We start with a 63-residue minibinder and its target, nuclear receptor 2C2-associated protein-like isoform X1 from Thoracicalcarea. Every structure and outcome here is a computed prediction, untested by experiment.

The target sequence: MVISILPDARITVSSVLNRDVKQFGSKYLTDGDEETCWNSHQGSPQYICARLAAPRRPTELQLQFQGGFAGGDCWLEAGDAPDQLRRLHAFYPENVNRLQTFPVDCPEPVTHVKVVFNTSTDFFGRVVVYKFDLLADESPKTAADDPAT

The starting design: GISRRARAVMYILDMYINAEEPDFETIIKTIKQVLEHGELEPAIRAVIEKLLKQAQDLLAAQQ

Predicted structure:
Amino acid sequence: MVISILPDARITVSSVLNRDVKQFGSKYLTDGDEETCWNSHQGSPQYICARLAAPRRPTELQLQFQGGFAGGDCWLEAGDAPDQLRRLHAFYPENVNRLQTFPVDCPEPVTHVKVVFNTSTDFFGRVVVYKFDLLADESPKTAADDPAT
Amino acid sequence: GISRRARAVMYILDMYINAEEPDFETIIKTIKQVLEHGELEPAIRAVIEKLLKQAQDLLAAQQ
């Protein structure tokens, strides 16, 4: 069973169209409203950064784009500080409006995750994202009934 | 609903077309992506198709 790890996380983005955070800011990535969005500035790359409230091992990434403004060649980075991220692996969204789920292979707990949209299906490089979520297993793996960890 | 999604898309396309030095070749490519993949309601599609025609005409006038 997986649960969202973004409650109490601090989420930032690479850019916001016209710096208009009130209309297009990062808060719309996690507000549960499919009508609101983060709308980036033009140019590549664009990215989302999440500082998690506690160390976690994300196992799923969820993203919902506006078709025409989806990430193209994308990857995940993770680590324990914003200047200590390592690349985990690539993922390749479809250029569609539906919510998309991607497996995440994160071998150890981390406090920072960065989602990189290295290209966009918009030829100006913009991404428009209605929803972003990271999910992990509900309980810590260090529980007493698993001595191998 | 859908109308706020359409408003965000229209804001972007309007901004591209009204830029100081618009790149109409790239704008046309972007509009075609939006029409093909945007899942927009019919009334909004019709407006965007008019924008496509406008961008194509402006490109032709530059050549």
């Amino acid at each position: 069973m997986v649960i969202s790890i973004l409650p109490d996380a601090r989420i930032t983005v690479s850019s916001v169209l016209n710096r208009d955070v009130k209309q297009f800011g990062s808060k719309y990535l996690t507000d549960g409203d499919e009508e609101t969005c983060w709308n980036s500035h033009q140019g590549s790359p664009q990215y989302i950064c999440a500082r998690l409230a506690a160390p976690r091992r994300p196992t799923e990434l969820q993203l919902q784009f506006q078709g025409g403004f989806a990430g193209g060649d994308c990857w995940l980075e993770a680590g324990d500080a914003p200047d200590q991220l390592r690349r985990l692996h690539a993922f390749y969204p479809e250029n569609v409006n539906r919510l998309q789920t991607f497996p995440v292979d994160c071998p150890e707990p981390v406090t920072h995750v960065k989602v990189v949209f290295n290209t966009s299906t918009d030829f100006f490089g913009r991404v428009v994202v209605y929803k972003f979520d990271l999910l992990a297993d509900e309980s810590p793996k260090t529980a007493a009934d698993d001595p191998a960890t | 609903g859908i109308s706020r999604r359409a408003r965000a898309v229209m804001y972007i396309l309007d901004m591209y077309i009204n830029a100081e030095e618009p790149d109409f070749e790239t704008i046309i490519k972007t509009i075609k992506q939006v029409l093909e993949h945007g899942e927009l309601e019919p009334a909004i599609r019709a407006v965007i198709e008019k924008l496509l025609k406008q961008a194509q005409d402006l490109l032709a006038a530059q050549q």

Two binder helices lie against a surface made mostly of loops. On the first, R4 and R5 meet the target's acidic E34 and E35, while I12 and Y16 reach its R126. On the second, T26 through V34 cover the target's F69, F123 and F124, and H37 sits beside its N95. We compare each mutant with the best design so far, initially this one.

## I12S/Q33S

Grafting I12S/Q33S onto the starting design leaves its predicted grip about the same. On the first helix, serine 12 keeps isoleucine's contact with target F69, gives up N39 and hydrogen bonds to R126. On the second, serine 33 keeps glutamine's hydrogen bond to target N95 but no longer reaches F123. Gains may offset losses, and we keep the starting design.

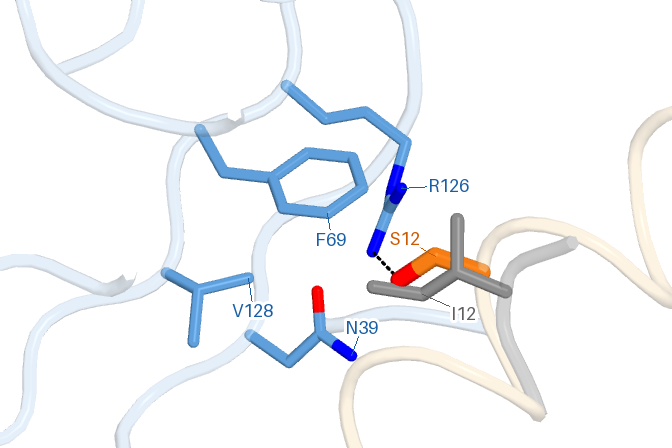
I12S beside target N39, F69 and R126, with the old side chain gray, the new one orange and target residues blue. Each close-up shows one of several predicted models, with close polar atoms joined by dashes; only those that persist from model to model count as bonds in the text.

## K29W/H37Y

The K29W/H37Y change seems to hurt predicted binding. Tryptophan lies against target F123, as lysine does. Tyrosine stays beside target G67 and N95, but lacks histidine's hydrogen bond to the N95 backbone, and binder T30 loses its bond to target D122. Those losses may explain the drop, though we can't separate the two replacements.

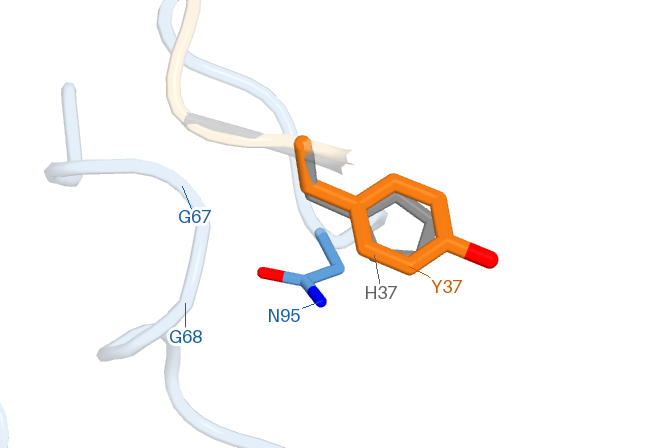
H37Y beside target G67, G68 and N95.

## I12M/Q33N

Following I12M/Q33N, this binder is expected to bind about as tightly as the starting design. Methionine trades target N39 for V128, while asparagine adds hydrogen bonds to the target backbone at G68 and T121. Meanwhile binder T30 lets go of target F69 and D122, perhaps cancelling any benefit. Neither replacement is kept.

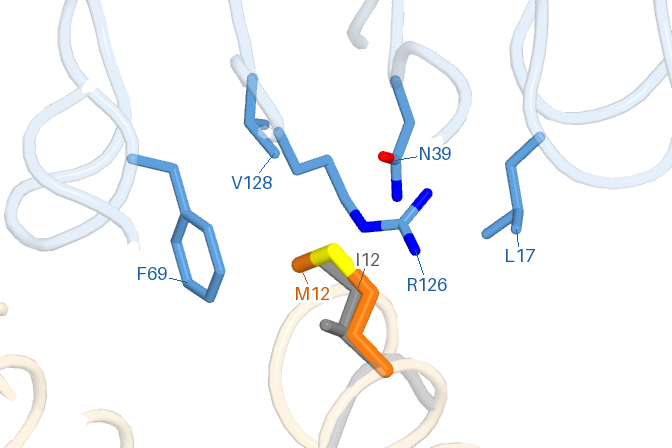
I12M among target N39, F69, R126 and V128.

## V9N/D23Y

Under V9N/D23Y, predicted binding is far worse. Binder V9, on the first helix, rests against target Q66, while D23, in the binder's connecting loop, only grazes target F124. The mutant can't be placed reliably on the target, so we have no new contacts to tell us which replacement does the damage.

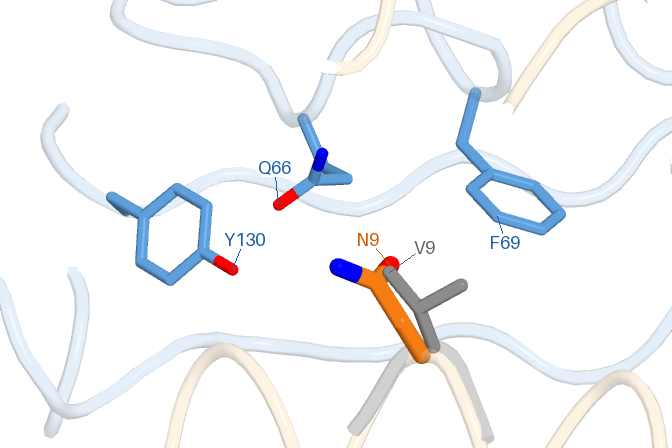
V9N near target Q66, F69 and Y130.

## T30V/Q33S

Consider T30V/Q33S, which is predicted to improve binding. Valine swaps threonine's hydroxyl for a methyl group, giving up a hydrogen bond to target D122 but touching F123 and F124 as well as F69. Serine 33 preserves the bond to target N95. A nonpolar side chain plausibly suits those aromatic rings, although the serine may contribute too. We carry both forward.

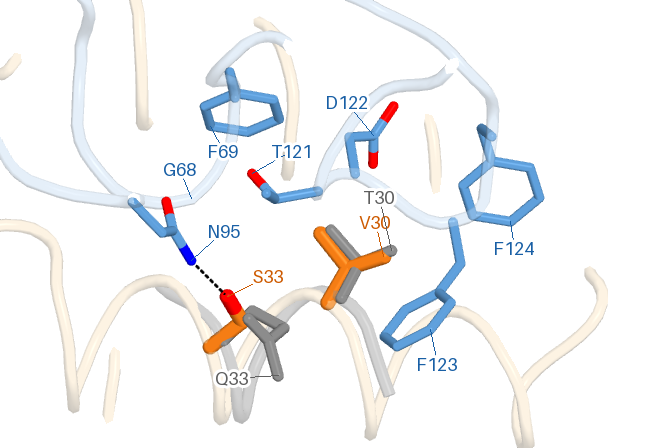
T30V/Q33S with target F69, N95, D122, F123 and F124.

## V30A/V34E

Grafting V30A/V34E onto the best design so far greatly loosens its modelled grip. Both valines sit against target F69, and without them no dependable binding arrangement emerges. Alanine probably leaves a gap, while glutamate would bring a charge up against a nonpolar ring. Either could be costly.

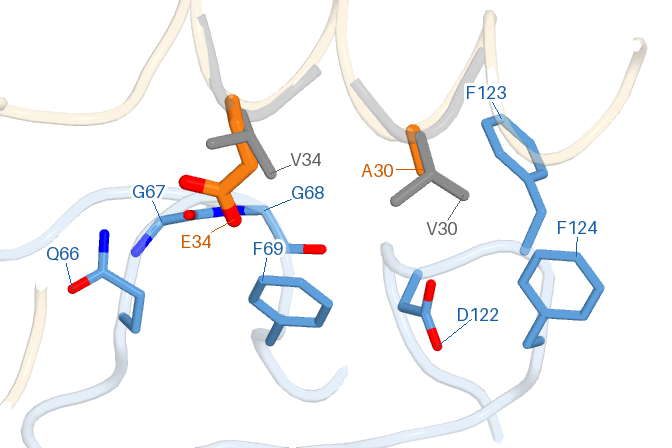
V30A/V34E laid onto the earlier design's pose, near target Q66, F69, F123 and F124.

## R5Y/T26V

The R5Y/T26V change appears to harm computed binding. Binder R5 makes a salt bridge with target E34 and a hydrogen bond to its backbone. Tyrosine loses these, though it stays against target Y130. Valine 26 adds target F123 to threonine's contact with F124, so the missing positive charge is the likelier cause.

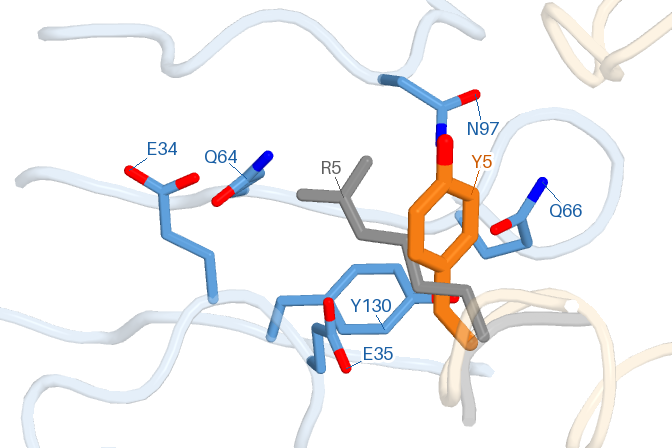
R5Y near target E34, E35 and Y130.

## R5W/Y11F

Following R5W/Y11F, the binder is predicted to hold the target less tightly. Tryptophan spreads over target E35, N97 and Y130, but cannot replace arginine's salt bridge to E34. Phenylalanine 11 keeps target L17 while losing F24 and tyrosine's hydrogen bond to N18. Bulk seems a poor substitute for arginine, though both replacements may matter.

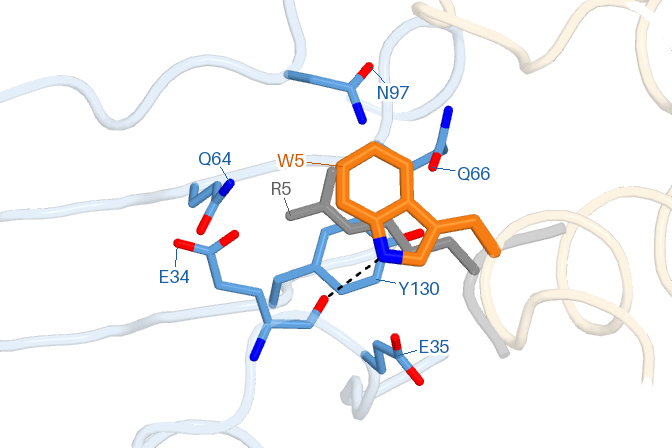
R5W near target E34, E35, N97 and Y130.

## Y11I/K29L

Under Y11I/K29L, modelled binding is better. Isoleucine retains target F24 but gives up L17 and N18. Leucine takes over lysine's contact with target F123, and binder V9 now reaches target F69. An uncharged, greasy side chain may suit the F123 ring better, but the contacts alone don't settle where the gain comes from. Both replacements join the best design so far.

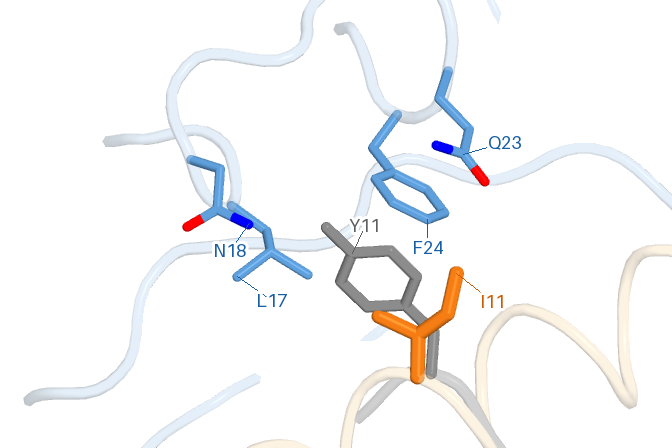
Y11I beside target L17, N18, Q23 and F24.

## L13E/H37N

Consider L13E/H37N, which sharply worsens predicted binding. Binder L13 only brushes target F69, while H37 touches target G67 and bonds to the N95 backbone. The mutant's position is too uncertain to read contacts from. Glutamate might disturb the binder's own packing, or asparagine might fall short of histidine's partners.

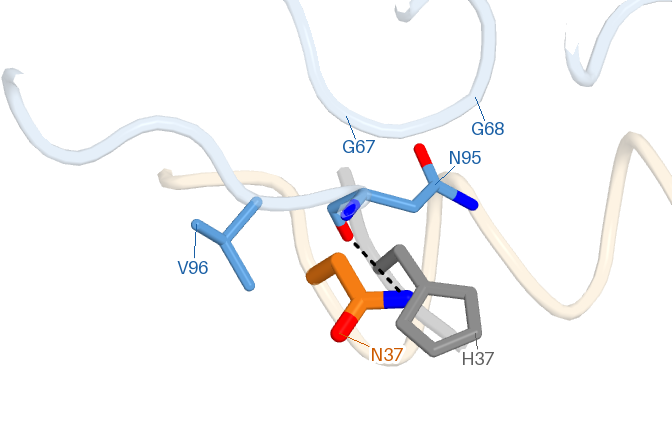
H37N near target G67, G68, N95 and V96.

## R5V/V30F

Grafting R5V/V30F onto the best design so far loosens its predicted grip severely. Beforehand, binder R5 leans on target Y130, and V30 fits against target F69 and F124. Afterwards we have no trustworthy complex. Valine lacks arginine's reach and charge, and phenylalanine may be too large for the space among the target's rings.

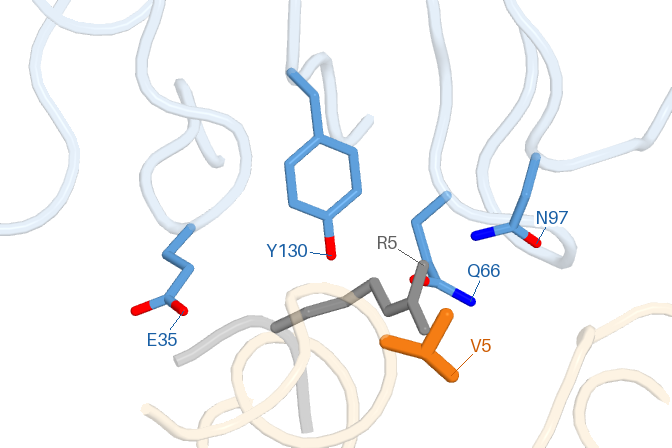
R5V near target E35, Q66, N97 and Y130.

## A6S/V30T

The A6S/V30T change seems to hurt modelled binding. Position 6, on the first helix, makes no lasting target contact with either side chain. Threonine 30 recovers its hydrogen bond to target D122 at the expense of F124. Elsewhere, binder V9, I11 and G38 lose contacts with target F69, F24 and Q66, respectively. These scattered losses may add up, and we keep neither replacement.

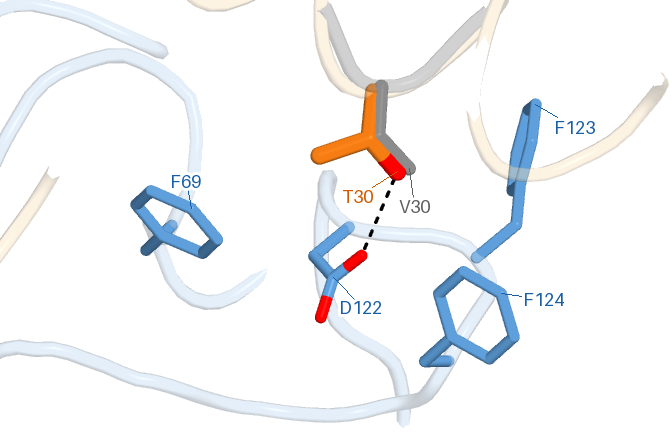
V30T among target F69, D122, F123 and F124.

## M10I/M15E

Following M10I/M15E, we expect weaker binding. Both sit on the first helix, where position 10 has no consistent target partner before or after. Glutamate 15 exchanges methionine's nonpolar contact with target L17 for a salt bridge to R126. That bridge may not repay the cost of stripping water from the charges, or isoleucine may suit the helix less well.

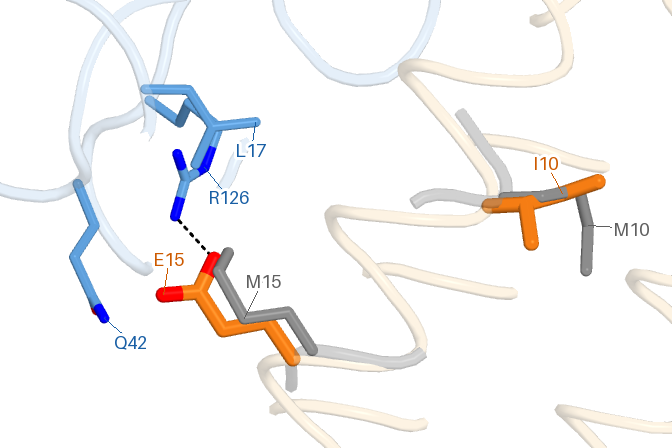
M10I/M15E with target L17, Q42 and R126.

## A8T/V30T

Under A8T/V30T, computed binding is better. On the first helix, alanine 8 hardly reaches the target, whereas threonine settles against its F24, a contact that binder I11 now loses. Threonine 30 again trades target F124 for the D122 hydrogen bond. Since V30T fares worse alongside A6S, filling the space at position 8 is the likelier source of the gain. We carry both replacements forward.

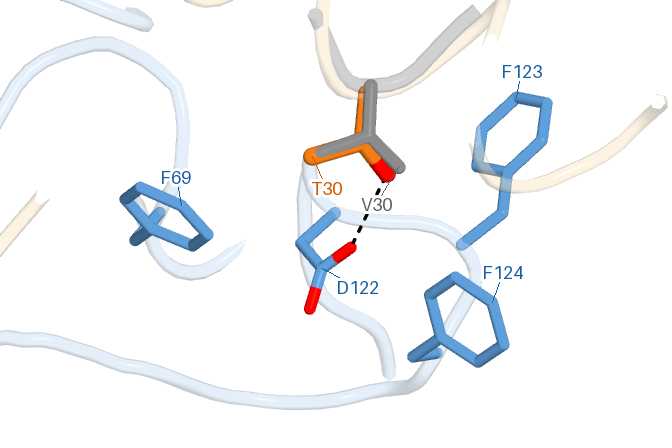
V30T with target F69, D122, F123 and F124 around it.

## R5N/H37T

Consider R5N/H37T, which is predicted to weaken binding greatly. In the best design so far, R5 forms salt bridges with target E34 and E35, whereas asparagine engages only Y130. Threonine 37 keeps target G67 but loses histidine's hold on N95. These shorter side chains seem to release an anchor on each helix.

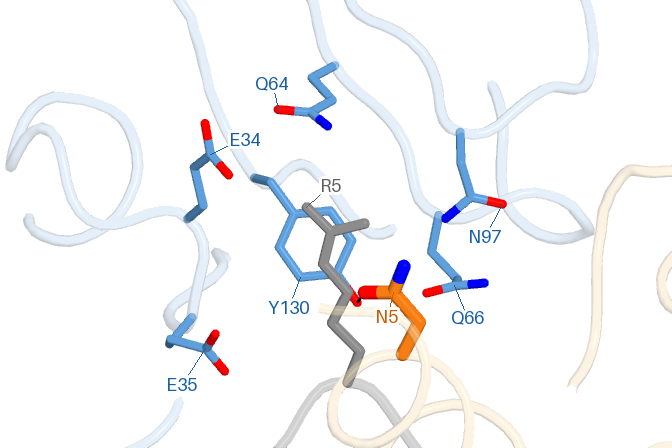
R5N near target E34, E35 and Y130.

## I27H/T30F

Grafting I27H/T30F onto the best design so far makes its computed grip much looser. Binder I27 normally rests on target F124, and T30 touches target F69 while bonding to D122. The mutant finds no convincing placement. As with the earlier phenylalanine at position 30, crowding is plausible, though the more polar histidine could also be responsible.

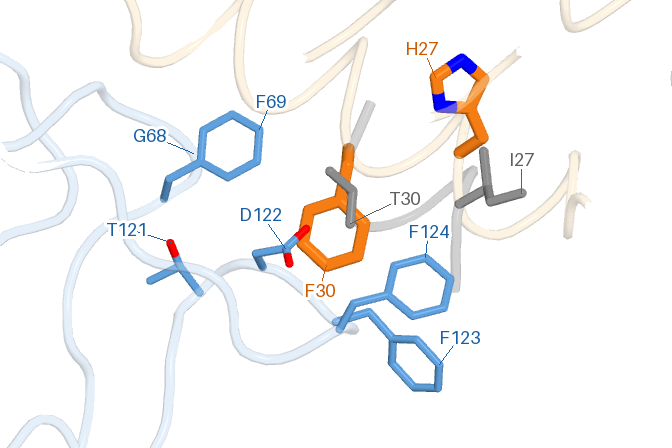
I27H/T30F near target F69, D122, F123 and F124.

## I11F/T30V

The I11F/T30V change seems to do next to nothing for predicted binding. Phenylalanine meets target L17 and F24, which isoleucine now only skims. Valine gains target F123 and F124 but loses the D122 bond, and binder I12 slips off target N39. Extra nonpolar contact brings no evident net benefit here, so the best design so far stands.

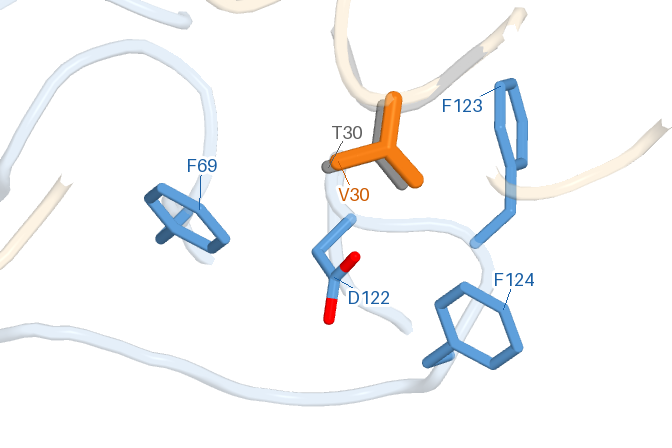
T30V among target F69, D122, F123 and F124.

## R4V/R5K

Following R4V/R5K, the binder is expected to bind far less tightly. Valine 4 still touches target E35, but loses T36 and the backbone hydrogen bond to E35. Lysine 5 retains target Y130, yet makes none of arginine's links to E34 and E35. Positive charge alone may be insufficient at position 5, although losing R4 could also displace this end of the helix.

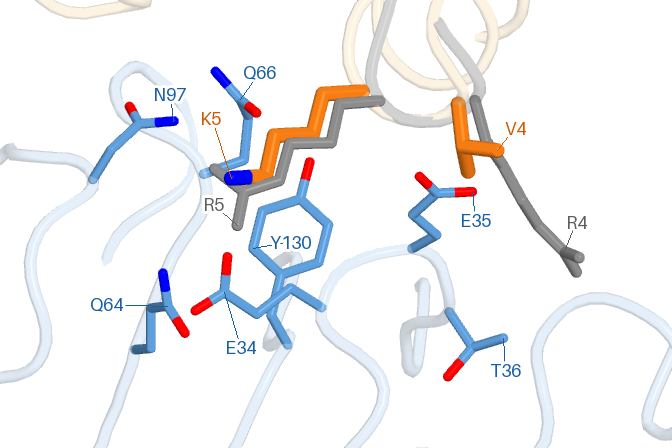
R4V/R5K near target E34, E35, T36 and Y130.

## The overall best design

The best design is the A8T/V30T mutant, with predicted binding far better than at the start. Because position 30 has returned to threonine, its net replacements are A8T/Y11I/K29L/Q33S.

Its sequence: GISRRARTVMIILDMYINAEEPDFETIILTIKSVLEHGELEPAIRAVIEKLLKQAQDLLAAQQ

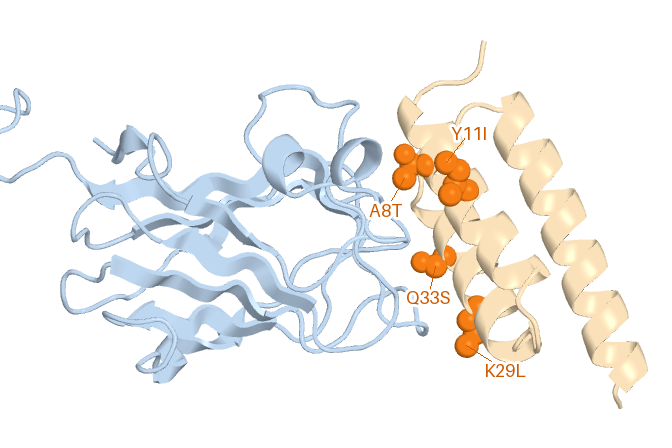
The whole final complex, with the target pale blue, the binder pale orange and the side chains that differ from the start as orange spheres.

So what does this target want? The predictions favor polar anchors around a closely fitted, mostly nonpolar middle. The anchors are binder R4 and R5 at the target's E34 to E35 stretch, and binder H37 bonding to the target's N95 backbone. Binder Y16 also bonds to target D122 and R126, though no mutant tests it.

In the middle, the favored design sets I27, L29 and V34 against the target's F124, F123 and F69, with V9 against target Q66, T8 against target F24 and M15 against target L17. Binder position 30 suits a small branched side chain, either threonine or valine, while positions 11, 12 and 33 accept some variety.

Because the replacements come in pairs, each warning is an inference. Still, the predictions argue against replacing binder R5 or H37, putting alanine or phenylalanine at position 30, or introducing glutamate at the nonpolar positions 13, 15 and 34.